Researcher: The target is a glutaredoxin domain-containing protein from Pseudomonadota: MNAPGAPVSATPLRSLLGLVTAVVVGSAAVQGFQWWSRERLGAQVAAVARPGDIHMIASVTCIYCAAARAWFDENRVPFTECLIERDATCAAKYNALMAPGTPVMLVRGQRLLGFNAQAIADALERRPPLQPQPTT

The starting binder is a nanobody: QVQLVESGGGLVQPGGRLRLSCAASGFTTDDIIMQWYRQSPGTERELVAAIILEYDVTDYGDSVKGRFTISRDNAKTTVYLEMNSLKPEDTATYYCSAYADLKNYWGRGTQVTVSS

This is the structural model for those sequences.
Amino acid sequence: MNAPGAPVSATPLRSLLGLVTAVVVGSAAVQGFQWWSRERLGAQVAAVARPGDIHMIASVTCIYCAAARAWFDENRVPFTECLIERDATCAAKYNALMAPGTPVMLVRGQRLLGFNAQAIADALERRPPLQPQPTT
Amino acid sequence: QVQLVESGGGLVQPGGRLRLSCAASGFTTDDIIMQWYRQSPGTERELVAAIILEYDVTDYGDSVKGRFTISRDNAKTTVYLEMNSLKPEDTATYYCSAYADLKNYWGRGTQVTVSS
């Protein structure tokens, strides 16, 4: 019985091992690609972002603000930050934007609610860098 | 001395268009939040639009979103409110406001009337 229809896996263990191996390799490839994509996103943002492009309106107790700060620091993305509890002008900006919560990201003239690294990357691609303003 | 001078108000038919201007002078910082407020008789003052001049970031009240646009000139001395698709409920006195150096500044207001 050597026809293509013959059960090659007279032992179900061999068929199961092949299936398990394919799932493991496929899962590892997906995880590796996702890790690589996240590393590229951080590098992409760091390469494109200029000082003055990203400003975070934050709060002292905001967990997503802490996550954003850590991500910017890890990826060496230039940003500025103000805290609504400690800076009256910061609080005024927050209220003027009528935002439902913190963080509020100001990225090249675009308002983003919350922290989303892909959204920041997209916003940077949509507009050119804010021109470096002569200091005066 | 900080001054805010509004202009561009008037009478317009429903569905019409107006552009308000707020000429600003006397500021010593670029960290300025410019705002448009409106107030109809018997109602509370309502925030209509805001622009954070340093970042050129804008936001709008829900009732005007998609119809009104706030902008500024290149010299950052005049802020505009472009009002499209005007409705009778947009009838109000429109005030230009600025927040800078921990102070609020207000213009005298300009009347916008939308009626057939």
């Amino acid at each position: 019985m050597n026809a293509p229809g013959a059960p090659v896996s007279a032992t179900p263990l061999r068929s199961l091992l092949g299936l398990v191996t394919a799932v493991v390799v496929g899962s590892a490839a997906v995880q590796g690609f996702q890790w690589w994509s996240r590393e590229r996103l951080g590098a992409q943002v760091a390469a494109v972002a200029r000082p003055g492009d990203i400003h975070m309106i934050a709060s002292v107790t905001c967990i997503y603000c802490a996550a954003a700060r850590a991500w910017f620091d890890e990826n060496r993305v230039p940003f500025t930050e103000c805290l609504i509890e400690r800076d009256a002008t910061c609080a005024a900006k927050y209220n003027a934007l009528m935002a439902p919560g913190t963080p509020v990201m100001l990225v090249r003239g675009q308002r983003l609610l919350g922290f989303n690294a892909q959204a920041i990357a997209d916003a940077l691609e949509r507009r050119p860098p804010l021109q470096p303003q002569p200091t005066t | 001395q900080v001054q805010l001078v509004e202009s561009g108000g008037g009478l317009v038919q429903p569905g019409g268009r107006l552009r308000l201007s707020c000429a600003a002078s006397g500021f010593t910082t670029d960290d300025i939040i410019m705002q448009w407020y409106r107030q109809s008789p018997g109602t509370e003052r309502e925030l209509v639009a805001a622009i954070i001049l340093e970042y050129d970031v804008t936001d709008y009240g829900d009732s005007v979103k998609g119809r009104f646009t706030i902008s500024r000139d290149n010299a950052k001395t005049t802020v505009y409110l472009e009002m499209n698709s005007l409705k009778p409920e947009d009838t109000a006195t429109y005030y230009c406001s600025a927040y800078a150096d921990l102070k609020n500044y207000w213009g005298r207001g300009t009347q916008v009337t939308v009626s057939s």

Where do they meet?

Modeller: All structures and binding effects here are computed, not measured, and numbering is sequential along each chain, with no antibody scheme. The target offers a helix bearing T89, A92, K93, A96 and L97, strands bearing H55, L106 and R111, and loop residues M98 and G109. The binder reaches the helix with all three CDRs and the strands with CDR2. Each variant is built on and compared with the template, our best design so far.

Researcher: Does I52→L with N104→T leave binding unchanged?

Modeller: No, predicted binding goes up, and this becomes the template. In CDR2, leucine lies against the target's K93 and L97 just as isoleucine does. Position 104, in CDR3, makes no lasting contact either way. The contacts don't explain the gain, and neither mutation can take sole credit.

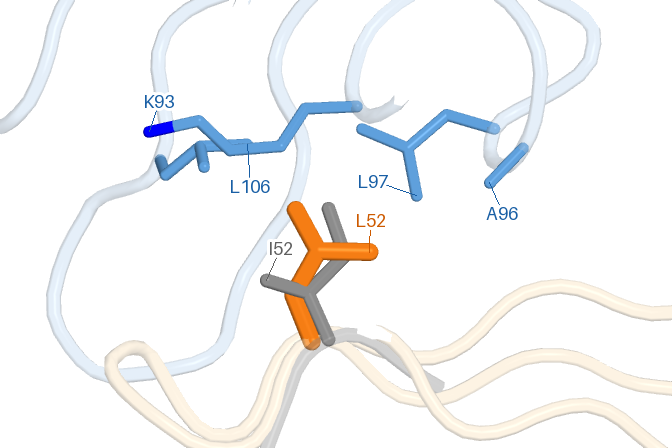
I52→L near the target's K93, A96, L97 and L106, with the old side chain gray, the new one orange and target residues blue. Each close-up shows one of several predicted models, with close polar atoms joined by dashes; some don't hold up in repeat predictions, and the text doesn't count them.

Researcher: Which direction does binding move with V57→H?

Modeller: Sharply downward in the prediction, so valine stays. This CDR2 residue rests on the target's L97, L106 and G109. With histidine, the binder cannot be placed reliably. A larger, polar ring probably suits that nonpolar patch poorly.

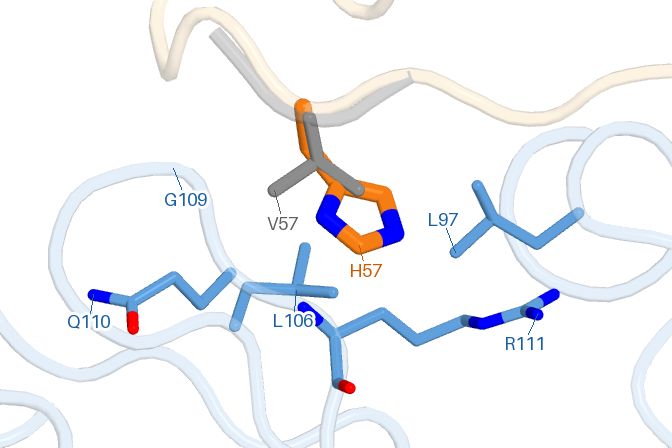
V57→H laid onto the template's pose, near the target's L97, L106, G109 and R111.

Researcher: True or false: Y55→V would favor binding.

Modeller: False; it is predicted to disfavor binding strongly, and we keep tyrosine. The binder's Y55, in CDR2, leans on the target's H55 and L106 and hydrogen-bonds to its K93. The valine variant has no trustworthy pose, plausibly because it lacks both the ring's reach and the hydroxyl.

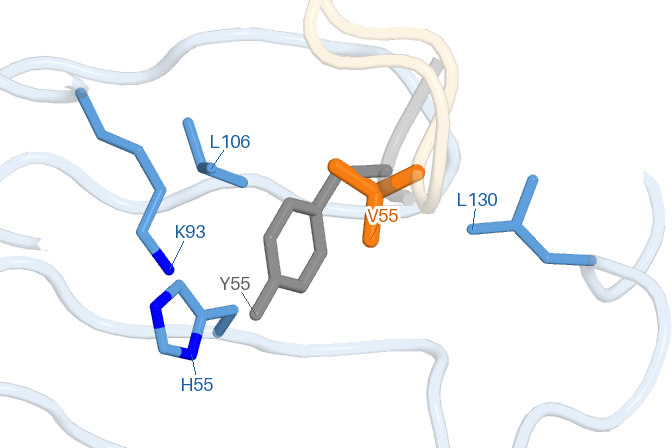
Y55→V laid onto the template's pose, near the target's H55, K93 and L106.

Researcher: Can you tell me how binding shifts, if at all, with D59→P?

Modeller: It is predicted to shift upward, giving a new template. Proline gives up this CDR2 aspartate's salt bridge to the target's R111 but stays against L97 and M98. The binder's E54 gains a salt bridge to the target's K93, and Y55 settles against that lysine too, although framework K65 now approaches the like-charged R111. A rigid, nonpolar residue may seat CDR2 well enough to outweigh the lost charge pair.

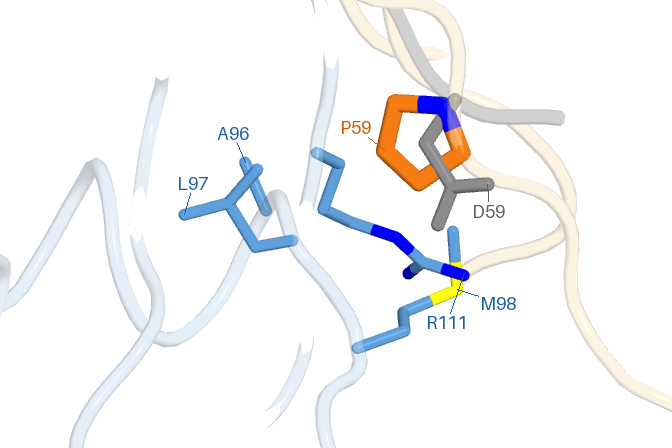
D59→P near the target's A96, L97, M98 and R111.

Researcher: What follows from D31→E with Y99→M?

Modeller: Decline, as modelled, so the template stands. In CDR1, D31 forms a salt bridge with the target's K93, which the longer glutamate does not hold. In CDR3, Y99 covers the target's T89 and A92, while methionine reaches only A92. The binder's I33 and L102 pick up helix contacts, apparently too little to compensate. Either mutation could be responsible.

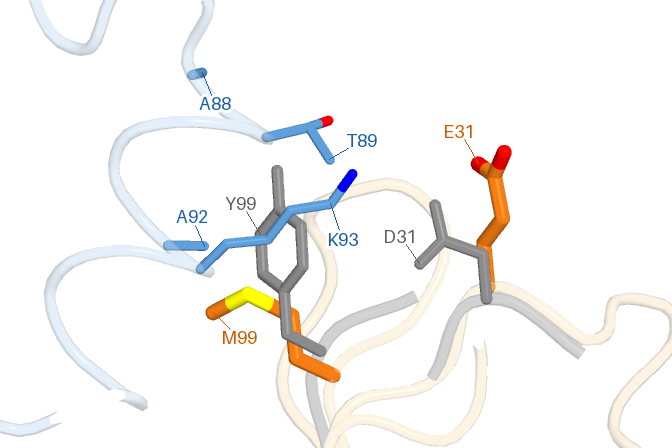
Y99→M and D31→E near the target's A88, T89, A92 and K93.

Researcher: Is binding unchanged by V57→L with P59→Y?

Modeller: No, computed binding falls steeply, and neither is kept. The template's V57 touches the target's L106 and G109, and P59 touches L97 and M98. The variant finds no dependable placement. Both replacements are bulkier, so crowding is possible, but their effects can't be separated.

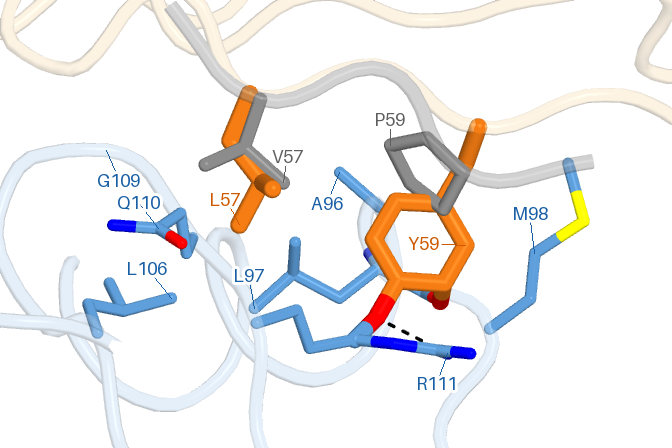
P59→Y and V57→L near the target's L97, M98, L106 and G109.

Researcher: Which way does binding go with M34→I and P59→D?

Modeller: Far downward, by prediction, so the template stays. Position 34, in CDR1, has no persistent target contact with either residue. Aspartate regains the salt bridge to the target's R111 and keeps L97 but loses M98, and the binder's E54 loses its bridge to the target's K93. That fits proline's earlier advantage, though M34→I could also act through the fold.

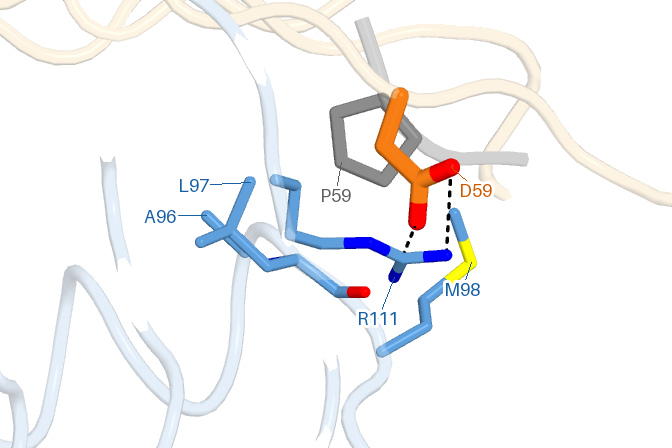
P59→D near the target's A96, L97, M98 and R111.

Researcher: True or false: I33→D with Y55→L would favor binding.

Modeller: False; the pair is expected to weaken it greatly and is dropped. I33, in CDR1, sits against the target's A92 and K93, while Y55 spans the target's H55, K93 and L106. No reliable pose emerges. Aspartate puts charge on a largely nonpolar contact, and leucine cannot make tyrosine's hydrogen bond, so either may hurt.

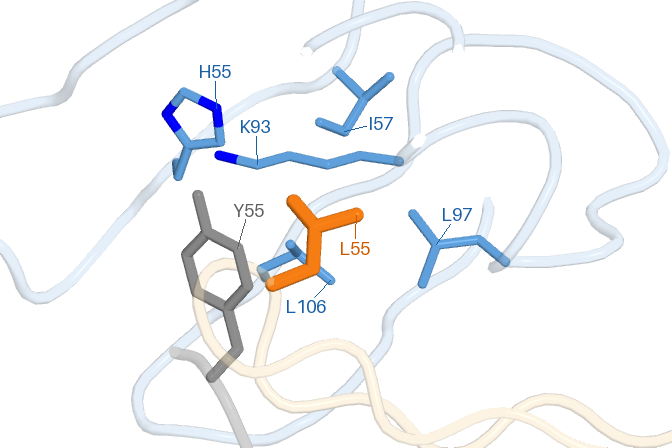
Y55→L laid onto the template's pose, near the target's H55, K93, L97 and L106.

Researcher: How does binding shift, if at all, with L52→I and P59→D?

Modeller: It shifts steeply downward in the model, so both reversions are discarded. Isoleucine still meets the target's K93 and L97, and aspartate again trades M98 for the R111 salt bridge. The binder's V57 gains the target's L97, but Y55 loses its hold on K93 and framework L47 leaves A96. Pairing with R111 seems a poor exchange for these contacts, though L52→I may share the blame.

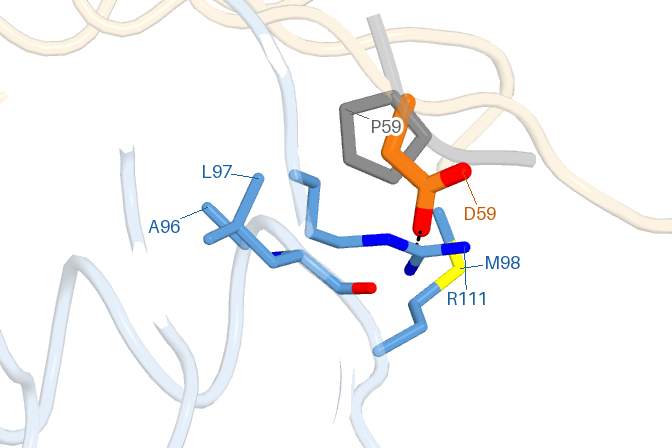
P59→D near the target's A96, L97, M98 and R111.

Researcher: Give me a verdict on A50→F with V57→P.

Modeller: Decline, a large one as predicted, and the template holds. A50, in CDR2, only grazes the target's A96 and M98, while V57 rests on L106 and G109. The variant has no convincing pose. Phenylalanine may not fit the gap, or proline may distort the backbone at 57.

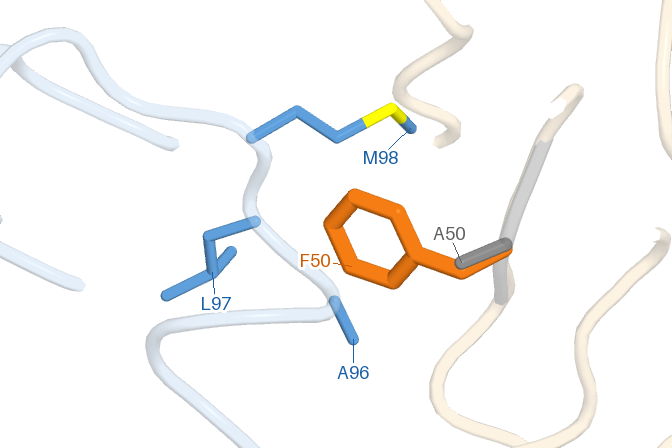
A50→F laid onto the template's pose, near the target's A96, L97 and M98.

Researcher: Does D56→E leave binding unchanged?

Modeller: Yes, predicted binding is about the same, so aspartate remains. Both residues merely brush the target's G109. This CDR2 position seems peripheral enough to tolerate a longer side chain of the same charge.

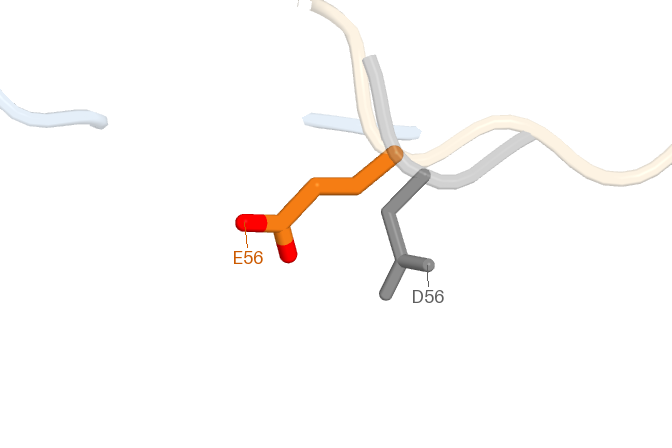
D56→E, with no target residue close enough to be drawn.

Researcher: In which direction do Y55→N and P59→V move binding?

Modeller: Strongly downward in the prediction, and neither carries forward. The pair changes the ring lying on the target's H55, K93 and L106 and the proline beside L97 and M98, leaving the pose uncertain. Asparagine can hydrogen-bond but is short and has no ring. Since replacing Y55 alone is already costly in the model, we learn little about valine at 59.

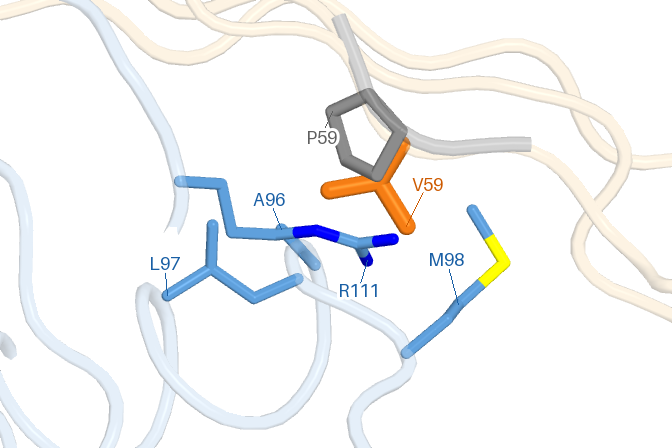
P59→V laid onto the template's pose, near the target's L97, M98 and R111.

Researcher: True or false: V57→E would favor binding.

Modeller: False; modelled binding is much poorer, so valine stays. Glutamate leaves the target's L106 and G109 for Q110 and R111, hydrogen-bonding to the R111 backbone. Other contacts shift too: the binder's Y37 gains a hydrogen bond to the target's N95, but D31 loses its K93 salt bridge and Y55 moves from the target's H55 toward G109. Together with the other replacements here, this suggests a site fitted to valine's compact, nonpolar shape.

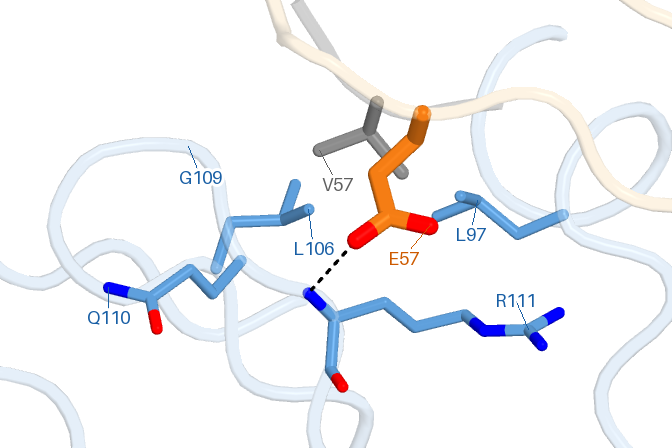
V57→E near the target's L106, G109, Q110 and R111.

Researcher: Could you say how binding shifts, if at all, with I33→L and Y55→D?

Modeller: The predicted shift is far downward, and the template is retained. I33 normally meets the target's A92 and K93, and Y55 its H55, K93 and L106, but this variant cannot be positioned with confidence. Leucine is a mild change, so losing the aromatic ring is the likelier cause, though that isn't isolated.

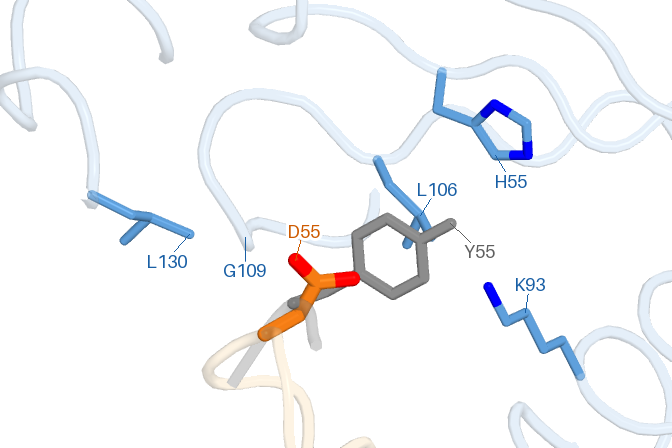
Y55→D near the target's H55, K93 and L106.

Researcher: A verdict on the effect of D30→N with Q35→K?

Modeller: Improvement, as computed, and this becomes the template. Both sit in CDR1. Position 30 makes no sustained contact before or after, and lysine at 35 skims the target's A96 as glutamine does. The binder's L47 also loses contact with A96. The pair makes the binder more positive, but the contacts don't account for the gain.

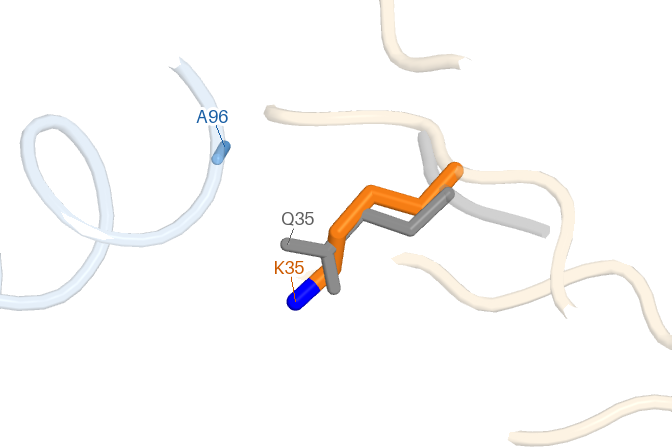
Q35→K near the target's A96.

Researcher: Do E54→Q and Y55→T leave binding unchanged?

Modeller: No, predicted binding drops heavily, so both are set aside. The template's E54 forms a salt bridge with the target's K93, and Y55 hydrogen-bonds to the target's H55 and K93 while lying against L106. The variant yields no credible pose. Glutamine removes the charge, and threonine's hydroxyl probably falls short of where tyrosine's reaches. Either could contribute.

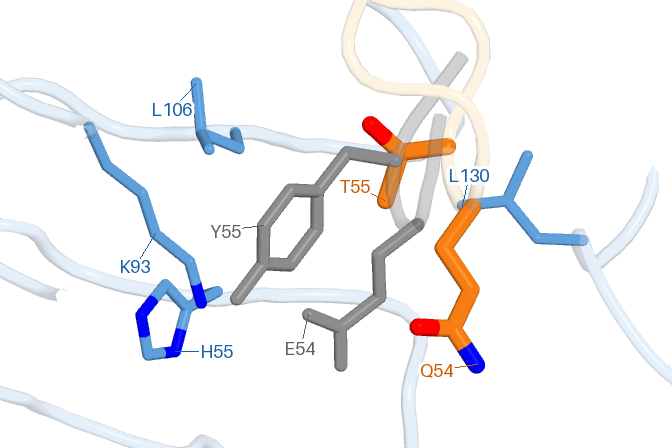
Y55→T and E54→Q laid onto the template's pose, near the target's H55, K93 and L106.

Researcher: Which design is best overall?

Modeller: The one carrying D30→N, Q35→K, I52→L, D59→P and N104→T: QVQLVESGGGLVQPGGRLRLSCAASGFTTNDIIMKWYRQSPGTERELVAAILLEYDVTPYGDSVKGRFTISRDNAKTTVYLEMNSLKPEDTATYYCSAYADLKTYWGRGTQVTVSS

It is predicted to bind far better than the start, with moderate confidence in the interface.

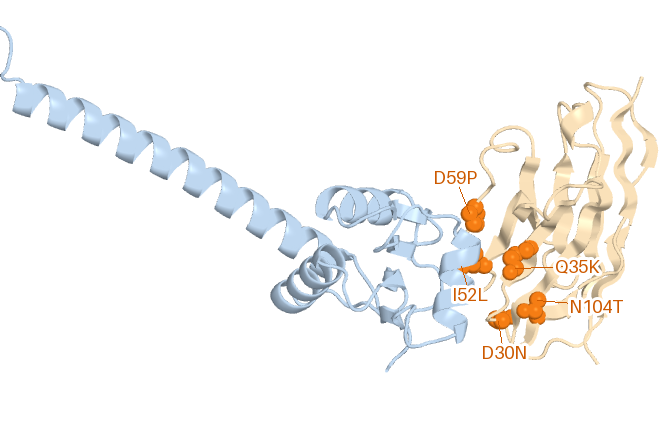
The whole final complex, with the target pale blue, the binder pale orange and side chains that differ from the start as orange spheres.

Researcher: What does this target want from a binder?

Modeller: The predictions favor surrounding the target's K93 with acidic D31 and E54, hydrophobic I33 and L52, and Y55, whose ring and hydroxyl also engage the target's H55. They favor compact valine at 57 against the target's L106 and G109, and proline at 59 against L97 and M98, with L47 also meeting M98. The binder's Y99 covers the target's T89 and A92.

The clearest evidence concerns binder positions 55, 57 and 59, each changed on its own. The predictions argue against smaller, nonaromatic residues at 55, larger polar or charged ones at 57, and restoring aspartate at 59 for a salt bridge with the target's R111.